Antibody Fv design against a Bacteroidota/Chlorobiota antibiotic biosynthesis monooxygenase

This site mixes charged side chains with aromatic rings and prolines along a helical stretch and the neighboring loops and strands. A binder has to cover the nonpolar patches while compensating the charges it takes out of water. The target is an antibiotic biosynthesis monooxygenase from the Bacteroidota/Chlorobiota group. All structures and binding effects here are computed, not measured, and may be mistaken.

Target sequence: MPKPLIRIVTMTFRPECAAAFVQLFDSVSDRIRRSPGCRHLTLLRDVDHPARFTTYSVWDSQDHLDDYRATTLFETTWKETKSMFAEPPVATSYVVERSDGAITSNQPLAGT

Starting Fv: VH: EVQLVESGGGLIQPGGSLRLSCAASGFTFSKYGMSWVRQAPGKGLEWVSVILVTGNTDYADSVKGRFTISRDNSKNTLYLQMSSLRAEDTAVYYCAREKGFRLDYWGQGTMVTVSS VL: DIQMTQSPFTLSASVGDRVTITCRASQSIDYLLNWYQQKPGKAPKLLIYAAKNLQSGVPSRFSGSESGTDFTLTISSLQPEDFATYYCQQDFGLGPTFGQGTKVEIK

Structure prediction before any mutation:
């Protein structure tokens, strides 16, 4: 059974840019979420670092994530986003190794 | 054909100010981000600044607070206002077009020399 | 900042040689790595974008590859016009950063 891909991107912004980033995310999140193969998109804020955010997204496959990353939507959004960073971002992809209980009730994995 | 032509370089004393221009043609200027990249004599490339399609800007730490990038879409022109110039700002300054995550077209450069 | 470390700094080669230049990123940059060629007195020219895609008009003897944080530019059979300085550049993180350059010289 093919497992979905989980993409985690952690970004640390200059403090004065944090609100602008949330506004940017709100302006594009529906379009990102509707990209082919995107199952889930959540923005998290670090409880101890108010200008540090993490996107948690779930994709049908690496190919779907790669297709999204080749779009004008991604290109424009990321170029804007990175102009606001205070530190280099960190991005990592995962597959679920174990899941004990639901990750979210509205984000089922493909093949579950 | 895409063309980018820089101008406004020259000899200036430390602490001085200079404004560079980059005239763009052969493409819809307002649809692209634009960058300045510099190269000190005999050295490598150093990104200086970008202005995005949205108007948002970013700067290398070495020039932040001293340089201001701007553009006039009605004139198809990119600008770099440089102030508080230092000897280490001596370089050829290139303008370059942003396409996706790459600088796909570059101008010929204009030389800025900061010397007492 | 994301540092890009190129090796070698200088490379001597003959026409017809296979040339390999390496660029290492200080962290993951996915495939957001470009290669530029610069001849003396000229502006840089984009060769490869997104690690392995040839820019339009670039000869097929140029290729790029990636493995983790290591990126490689290869010239399969060096031509006289290929003697130049080559730069890698990331566009993933804080402002694009360039490697220090690799000068390819005639042996």
């Amino acid at each position: 059974m093919p497992k979905p891909l989980i993409r985690i991107v952690t970004m640390t912004f200059r403090p004065e840019c944090a609100a602008a980033f949330v506004q940017l995310f709100d302006s594009v999140s529906d379009r990102i979420r509707r990209s082919p193969g995107c199952r889930h998109l959540t923005l998290l804020r670090d409880v101890d670092h108010p200008a540090r955010f993490t996107t948690y997204s779930v994709w049908d496959s690496q190919d779907h994530l790669d297709d999204y990353r080749a779009t004008t939507l991604f290109e424009t959004t990321w170029k804007e986003t990175k102009s606001m960073f205070a530190e280099p971002p960190v991005a990592t992809s995962y597959v679920v190794e174990r899941s004990d209980g639901a990750i979210t009730s509205n984000q089922p994995l493909a093949g579950t | 054909e895409v063309q980018l032509v820089e101008s406004g370089g020259g000899l200036i004393q430390p602490g001085g100010s200079l404004r560079l221009s980059c005239a763009a043609s052969g493409f819809t200027f307002s649809k692209y981000g634009m960058s300045w990249v510099r190269q000190a004599p005999g050295k490598g490339l150093e990104w200086v600044s970008v202005i995005l399609v949205t108007g948002n800007t970013d700067y290398a730490d070495s020039v932040k607070g001293r340089f201001t990038i701007s553009r006039d879409n009605s004139k198809n022109t990119l600008y770099l206002q440089m102030s508080s110039l230092r000897a280490e700002d001596t370089a050829v300054y290139y303008c370059a077009r942003e396409k996706g995550f790459r600088l796909d077209y570059w101008g010929q450069g204009t030389m800025v020399t900061v010397s007492s | 900042d994301i540092q890009m470390t190129q090796s070698p700094f200088t490379l001597s080669a003959s026409v017809g040689d296979r040339v390999t230049i390496t660029c290492r990123a200080s962290q993951s940059i996915d495939y957001l790595l470009n290669w530029y060629q610069q001849k003396p007195g000229k502006a840089p020219k984009l060769l490869i974008y997104a690690a392995k895609n040839l820019q339009s008009g670039v000869p097929s003897r140029f290729s790029g590859s990636e493995s983790g944080t290591d990126f490689t530019l290869t010239i399969s059979s060096l031509q006289p016009e290929d003697f130049a300085t080559y730069y890698c550049q990331q566009d993933f993180g804080l402002g694009p950063t360039f490697g220090q350059g690799t000068k390819v010289e005639i042996k």

Binder residues are marked HC (heavy chain) or LC (light chain), and unmarked residues are the target's. Numbering is sequential along each chain. Each round mutates the parent sequence, the best design up to that point.

Round 1 makes LC Tyr31Glu/Leu94Ala. The tyrosine, in CDR-L1, packs against and hydrogen bonds to Arg69, while the leucine, in CDR-L3, rests on Phe85, Glu87 and Pro88. Note on this pair: predicted binding goes up, and it becomes the parent sequence. LC Glu31 has no steady partner and LC Ala94 only grazes Lys82 and Phe85, but LC Asp30 gains a backbone hydrogen bond with Arg69. Extra negative charge near that arginine may help, though the contacts explain little.

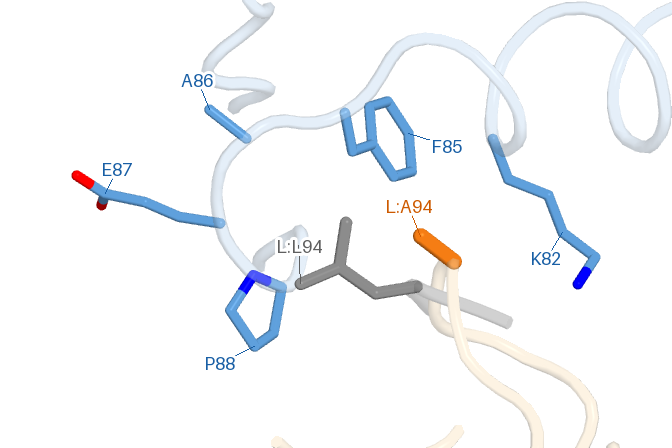
LC Leu94Ala near Lys82, Phe85, Glu87 and Pro88, with the old side chain gray, the new one orange and target residues blue. Throughout, dashed lines are the polar contacts of just the one model drawn; a bond that most other predictions lack is treated as absent in the text.

Round 2 combines HC Thr54His with LC Asp91Asn/Gly93Gln/Ala94Thr. HC Thr54, in CDR-H2, hydrogen bonds to Glu80. In CDR-L3, LC Asp91 forms salt bridges with Lys79 and Lys82, the LC Gly93 backbone bonds to Lys82, and LC Ala94 makes light contact. Owing to these mutations, the modelled complex weakens sharply, and no reliable docking emerges. Removing the charge that faces the lysines is one plausible cause.

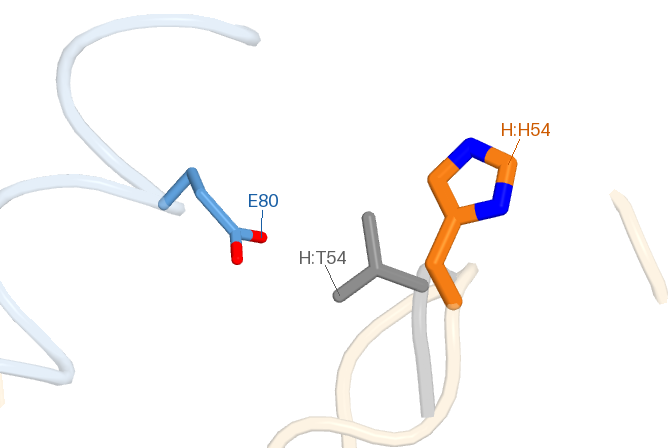
HC Thr54His beside Glu80, overlaid on the parent pose.

Round 3 tries HC Thr54Ile with LC Asp30Asn/Phe92Val/Pro96Arg. HC Thr54 bonds to Glu80, LC Asp30 pairs with Arg7 and Arg69, LC Phe92 lies against Trp78, Pro89 and Ala91, and LC Pro96 brushes Lys82. With these in place, the target is predicted to be engaged far worse than by the parent sequence. The binding mode is uncertain, but losing an acid and adding an arginine probably suits this basic surface poorly.

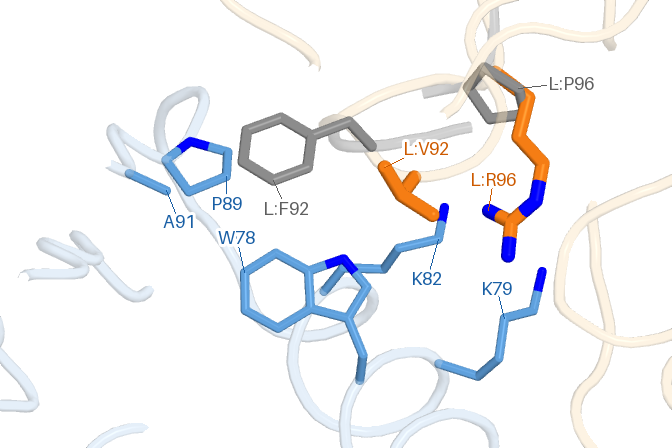
LC Phe92Val/Pro96Arg near Trp78, Lys79, Lys82 and Pro89, overlaid on the parent pose.

Round 4 makes LC Asp30Asn/Ala94Gly, changing the partner of Arg7 and Arg69 and the methyl group near Phe85. For this variant, predicted affinity falls steeply, with no dependable pose. Asparagine keeps the size of aspartate without its charge, which points to the lost salt bridges, although glycine may also loosen CDR-L3.

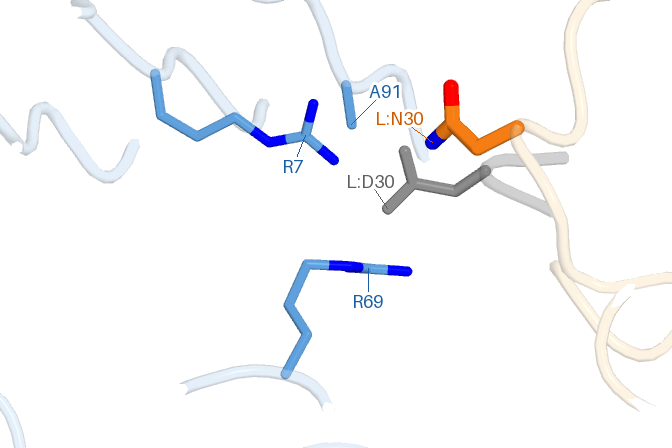
LC Asp30Asn near Arg7, Arg69 and Ala91, overlaid on the parent pose.

Round 5 pairs HC Thr54Tyr, at the Glu80 contact, with LC Phe92Ile, at the Trp78 and Pro89 patch. Note on the pair: computed binding goes far down, and the Fv cannot be placed with confidence. Isoleucine lacks the flat face that suits packing on tryptophan and proline, and tyrosine may be too large for the threonine's place.

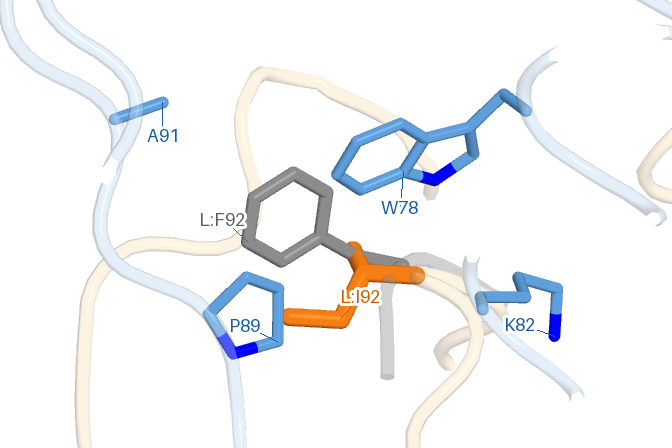
LC Phe92Ile near Trp78, Pro89 and Ala91, overlaid on the parent pose.

Round 6 joins HC Thr54Ile to LC Leu32Ile/Phe92Ile/Pro96Asn. Besides those same Glu80 and Trp78 contacts, it alters LC Leu32, which skims Arg69 and Trp78, and the proline near Lys82. Owing to this set, the predicted complex weakens greatly and has no trustworthy geometry. HC Thr54 and LC Phe92 again change together, so their effects cannot be separated.

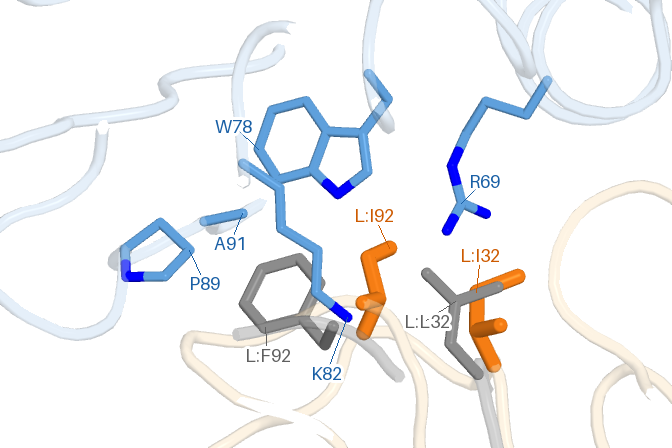
LC Leu32Ile/Phe92Ile with Arg69, Trp78, Pro89 and Ala91.

Round 7 tests LC Leu32Glu/Asp91Asn. The leucine lies at the edge of Arg69 and Trp78, and the aspartate bridges Lys79 and Lys82. With both mutations in place, the target is engaged worse in the model than by the parent sequence. LC Asn91 hydrogen bonds to Lys82, LC Glu32 hardly reaches Arg69, and the backbone bonds from LC Asp30 and LC Gly93 disappear. A neutral amide seems a poor substitute for the salt bridges.

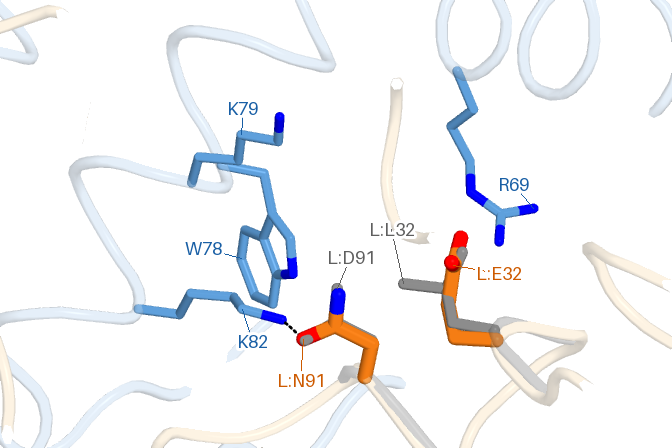
LC Leu32Glu/Asp91Asn with Arg69, Trp78, Lys79 and Lys82.

Round 8 makes LC Asp30Gly/Phe92Ile, replacing the acid at Arg7 and Arg69 and the ring on Trp78. For this variant, expected affinity falls far below that of the parent sequence. No credible complex emerges, possibly because an ionic anchor and a packing anchor go at once.

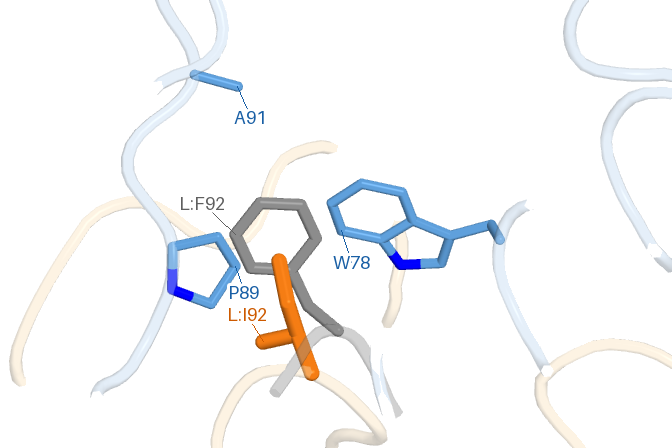
LC Phe92Ile beside Trp78, Pro89 and Ala91, overlaid on the parent pose.

Round 9 introduces HC Asp58Tyr/Phe101Glu. The aspartate sits loosely by Arg14 and Ser83, whereas the CDR-H3 phenylalanine packs against Phe74, Glu75, Trp78 and Lys79. Note on these mutations: predicted binding drops heavily, leaving the pose unresolved. A carboxylate among aromatic rings and next to Glu75 is the likelier problem.

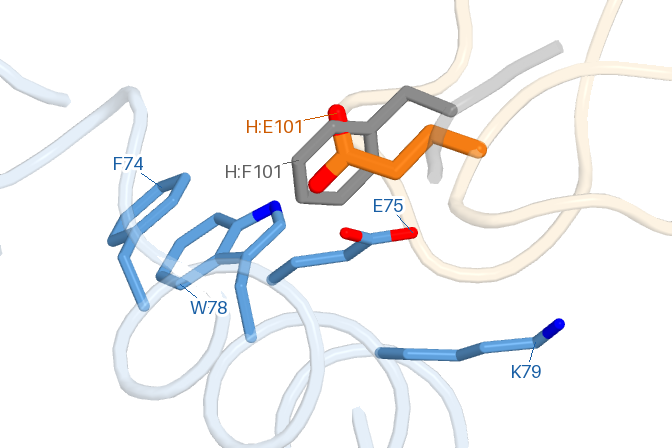
HC Phe101Glu with Phe74, Glu75, Trp78 and Lys79.

Round 10 combines HC Gly33Asp/Asp58Asn/Gly100Phe with LC Leu32Phe. HC Gly33 has no regular contact, HC Asp58 and LC Leu32 have marginal ones, and the HC Gly100 backbone bonds to Glu75. Owing to the combination, the modelled complex strengthens, and all four mutations are carried forward. HC Phe100 keeps the backbone bond and covers Ala70, Thr71 and Glu75, while LC Phe32 reaches Phe74. HC Asp33 pairs with Lys79 as LC Asp91 lets go of it, and LC Glu31 now pairs with Arg69. Broader coverage of the helical surface probably contributes.

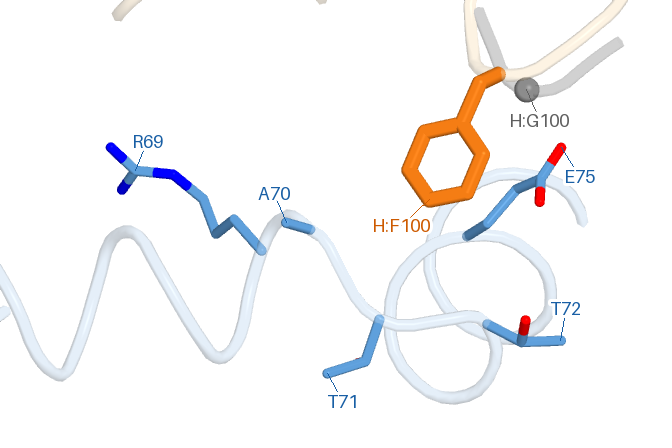
HC Gly100Phe with Arg69, Ala70, Thr71, Thr72 and Glu75.

Round 11 makes HC Asn56Ile/Leu103Phe and LC Ala51Ile/Pro96Glu. HC Asn56 now only grazes Glu80 and Ser83, and the others have no lasting contact. With these in place, the target is predicted to be engaged better, giving a new parent sequence. HC Ile56 packs on Glu80, and LC Glu96 forms salt bridges with Lys79 and Lys82. Lys79 also switches from HC Asp33 back to LC Asp91. The new packing and charge could both help, while HC Phe103 and LC Ile51 stay off the target.

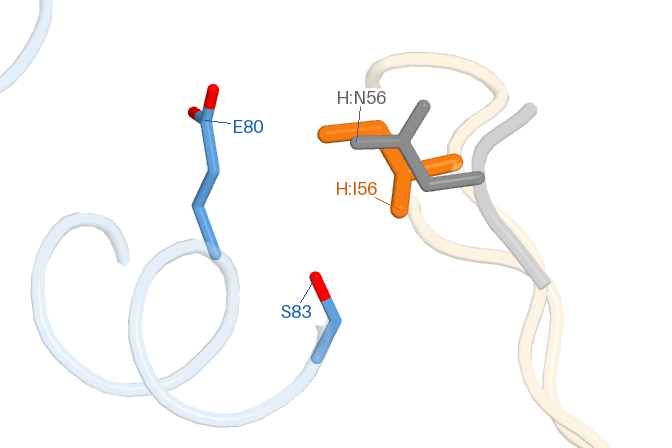
HC Asn56Ile near Glu80 and Ser83.

Round 12 tries HC Asp33Ser/Phe100Met with LC Asp91Thr/Ala94Val. HC Asp33 lies near Lys79, HC Phe100 covers Ala70, Thr71, Thr72 and Glu75, LC Asp91 holds the lysines, and LC Ala94 skims Lys82 and Phe85. For this variant, computed affinity falls. The methionine keeps most of the packing and the valine adds some, but LC Thr91 offers Lys82 only a backbone bond, and HC Lys99 loses its salt bridge to Glu75. The lost charge pairs likely outweigh the added packing.

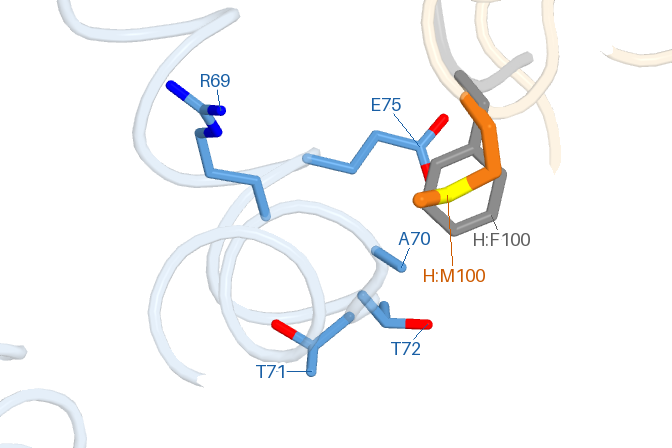
HC Phe100Met with Ala70, Thr71, Thr72 and Glu75.

Round 13 makes HC Phe100Leu/Phe101Trp and LC Gln27Trp/Ala94Asp. The phenylalanines cover the helical face from Ala70 to Lys79, LC Gln27 touches Pro88 and the Pro89 backbone, and LC Ala94 sits near Phe85. Note on this set: predicted binding goes down a long way. Both tryptophans keep the earlier contacts, and LC Trp27 adds Val90. However, HC Leu100 packs only on Ala70, LC Phe32 leaves Trp78, and LC Asp94 finds no salt bridge. Thinner coverage of the helices may be responsible.

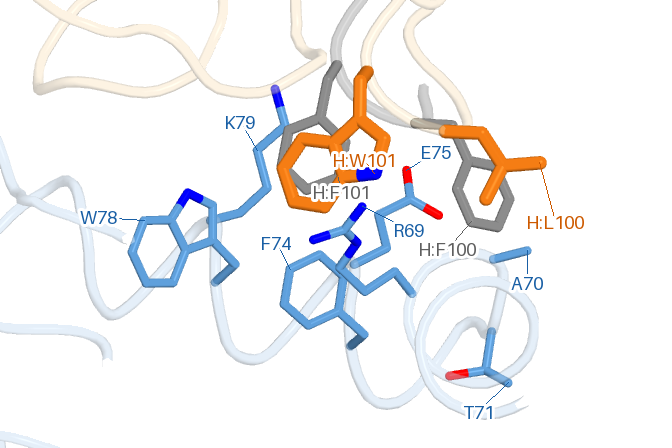
HC Phe100Leu/Phe101Trp with Ala70, Phe74, Glu75, Trp78 and Lys79.

Round 14 makes LC Ile29Val/Gly95Glu, at positions with no steady target contact. Owing to these mutations, the predicted complex strengthens, and the variant becomes the parent sequence. Neither new residue settles on the target, and LC Phe92 loses its backbone bond to Trp78, so the contacts do not account for the gain. Loop shape or longer-range attraction might.

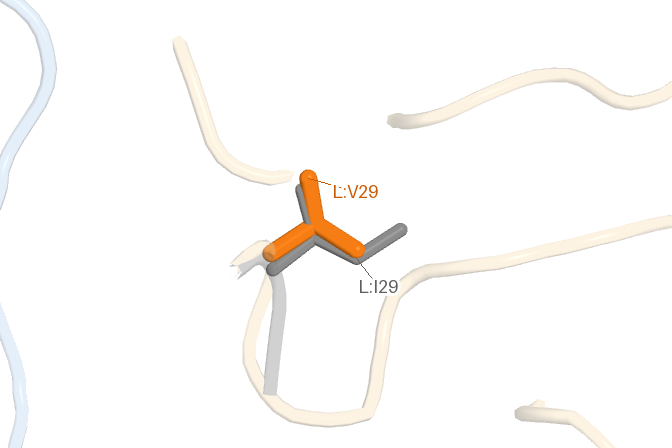
LC Ile29Val, with no target residue close enough to draw.

Round 15 tests HC Asp33Ser/Asn58Asp with LC Phe32Arg/Ala94Ser. LC Phe32 packs on Phe74 and Trp78, and the others make faint contacts around Lys79, Ser83 and Phe85. With these in place, modelled engagement is much poorer than for the parent sequence. LC Arg32 keeps Phe74 but gives up Trp78 and puts a positive charge close to Arg69, while HC Phe100 slips off Thr71. Repulsion and lost packing are the probable costs.

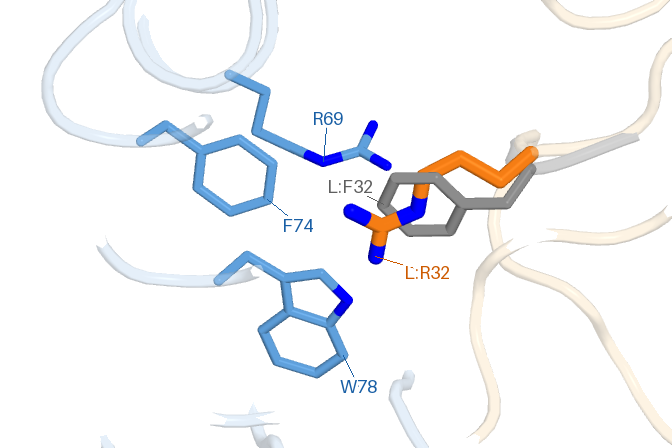
LC Phe32Arg with Arg69, Phe74 and Trp78.

Round 16 makes LC Asp30Pro/Asp91Ala/Phe92Tyr/Ala94Ile, changing the acids at the arginines and lysines, the ring on Trp78 and Pro89, and the methyl near Phe85. For this variant, predicted affinity falls markedly. The tyrosine preserves the ring's packing and the isoleucine reaches Phe85 and Glu87, but neither former acid position makes salt bridges. Nonpolar contact apparently cannot make up for them.

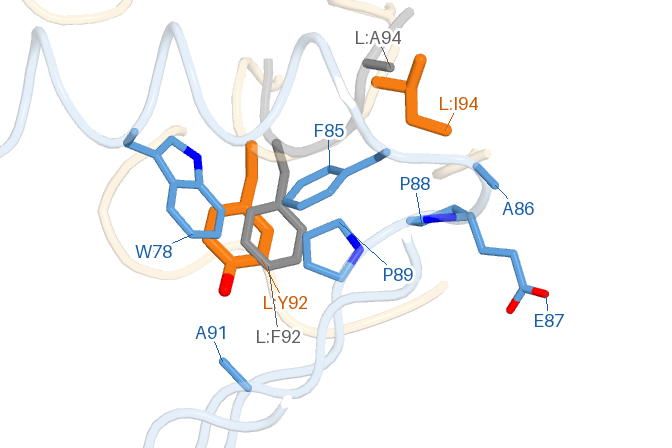
LC Phe92Tyr/Ala94Ile with Trp78, Phe85, Glu87 and Pro89.

Round 17 tries LC Ala94Ser/Glu96Thr. The alanine grazes Lys82 and Phe85, and the glutamate pairs with Lys79. Note on this pair: predicted binding stays about level, and the parent sequence is retained. The serine sits much as alanine does, and the threonine loses target contact. That salt bridge seems dispensable, perhaps because LC Asp91 and HC Glu98 also serve Lys79.

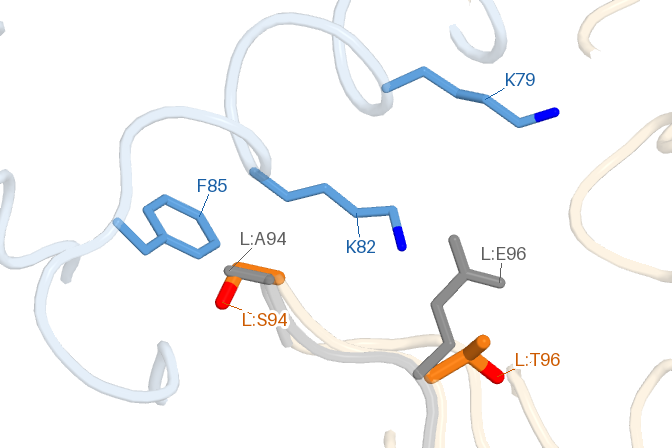
LC Ala94Ser/Glu96Thr with Lys79, Lys82 and Phe85.

Round 18 pairs HC Phe100Pro with LC Asp30Leu. The phenylalanine covers Ala70 and Thr71 and bonds to Glu75 through its backbone, and the aspartate holds Arg7 and Arg69. Owing to these mutations, the computed complex weakens severely, with no convincing pose. Proline has no backbone NH to donate and leucine has no charge, so either could be the cause.

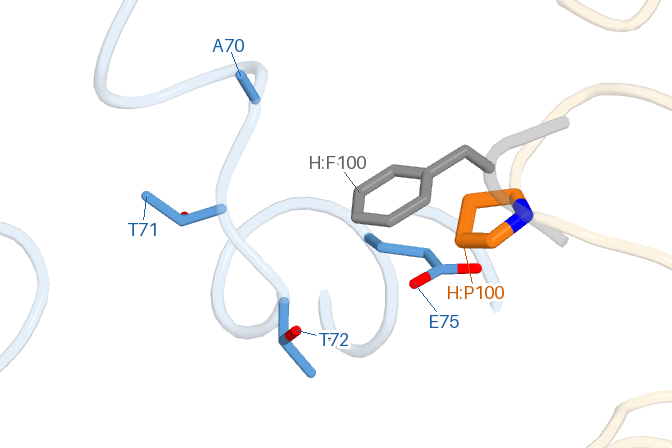
HC Phe100Pro near Ala70, Thr71, Thr72 and Glu75, overlaid on the parent pose.

The best design is the round 14 variant, carrying HC Gly33Asp/Asn56Ile/Asp58Asn/Gly100Phe/Leu103Phe and LC Ile29Val/Tyr31Glu/Leu32Phe/Ala51Ile/Leu94Ala/Gly95Glu/Pro96Glu. It is predicted to bind far better than the starting Fv, with a confidently modelled interface.

Final Fv: VH: EVQLVESGGGLIQPGGSLRLSCAASGFTFSKYDMSWVRQAPGKGLEWVSVILVTGITNYADSVKGRFTISRDNSKNTLYLQMSSLRAEDTAVYYCAREKFFRFDYWGQGTMVTVSS VL: DIQMTQSPFTLSASVGDRVTITCRASQSVDEFLNWYQQKPGKAPKLLIYAIKNLQSGVPSRFSGSESGTDFTLTISSLQPEDFATYYCQQDFGAEETFGQGTKVEIK

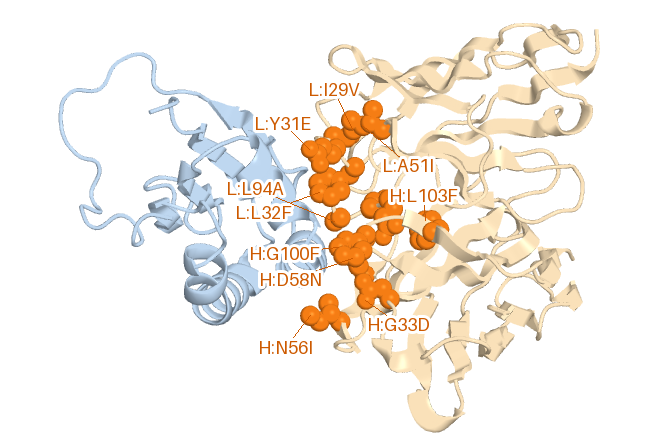
The final complex, with the target pale blue, the binder pale orange and side chains that differ from the start as orange spheres.

The predictions favor acids facing the target's basic residues: LC Asp30 at Arg7 and Arg69, and LC Asp91, supported by HC Glu98, at the Lys79 and Lys82 pair. HC Lys99 supplies the opposite charge for Glu75. They also favor aromatic rings over the nonpolar surface, with HC Phe100 on Ala70 and Thr71, HC Phe101 and LC Phe32 on Phe74 and Trp78, and LC Phe92 on Trp78 and Pro89. HC Ile56 provides aliphatic packing against Glu80. A small residue suffices at LC 94, and the acid at LC 96 appears optional. LC Glu31 ends up near the like charge of Asp66, so acids need careful placement.

The predictions disfavor neutralizing LC Asp30 or LC Asp91, trading the rings for aliphatic or charged side chains, putting a positive charge beside Arg69, and enlarging HC Thr54. Every round changes several residues, so these preferences are inferred from combinations.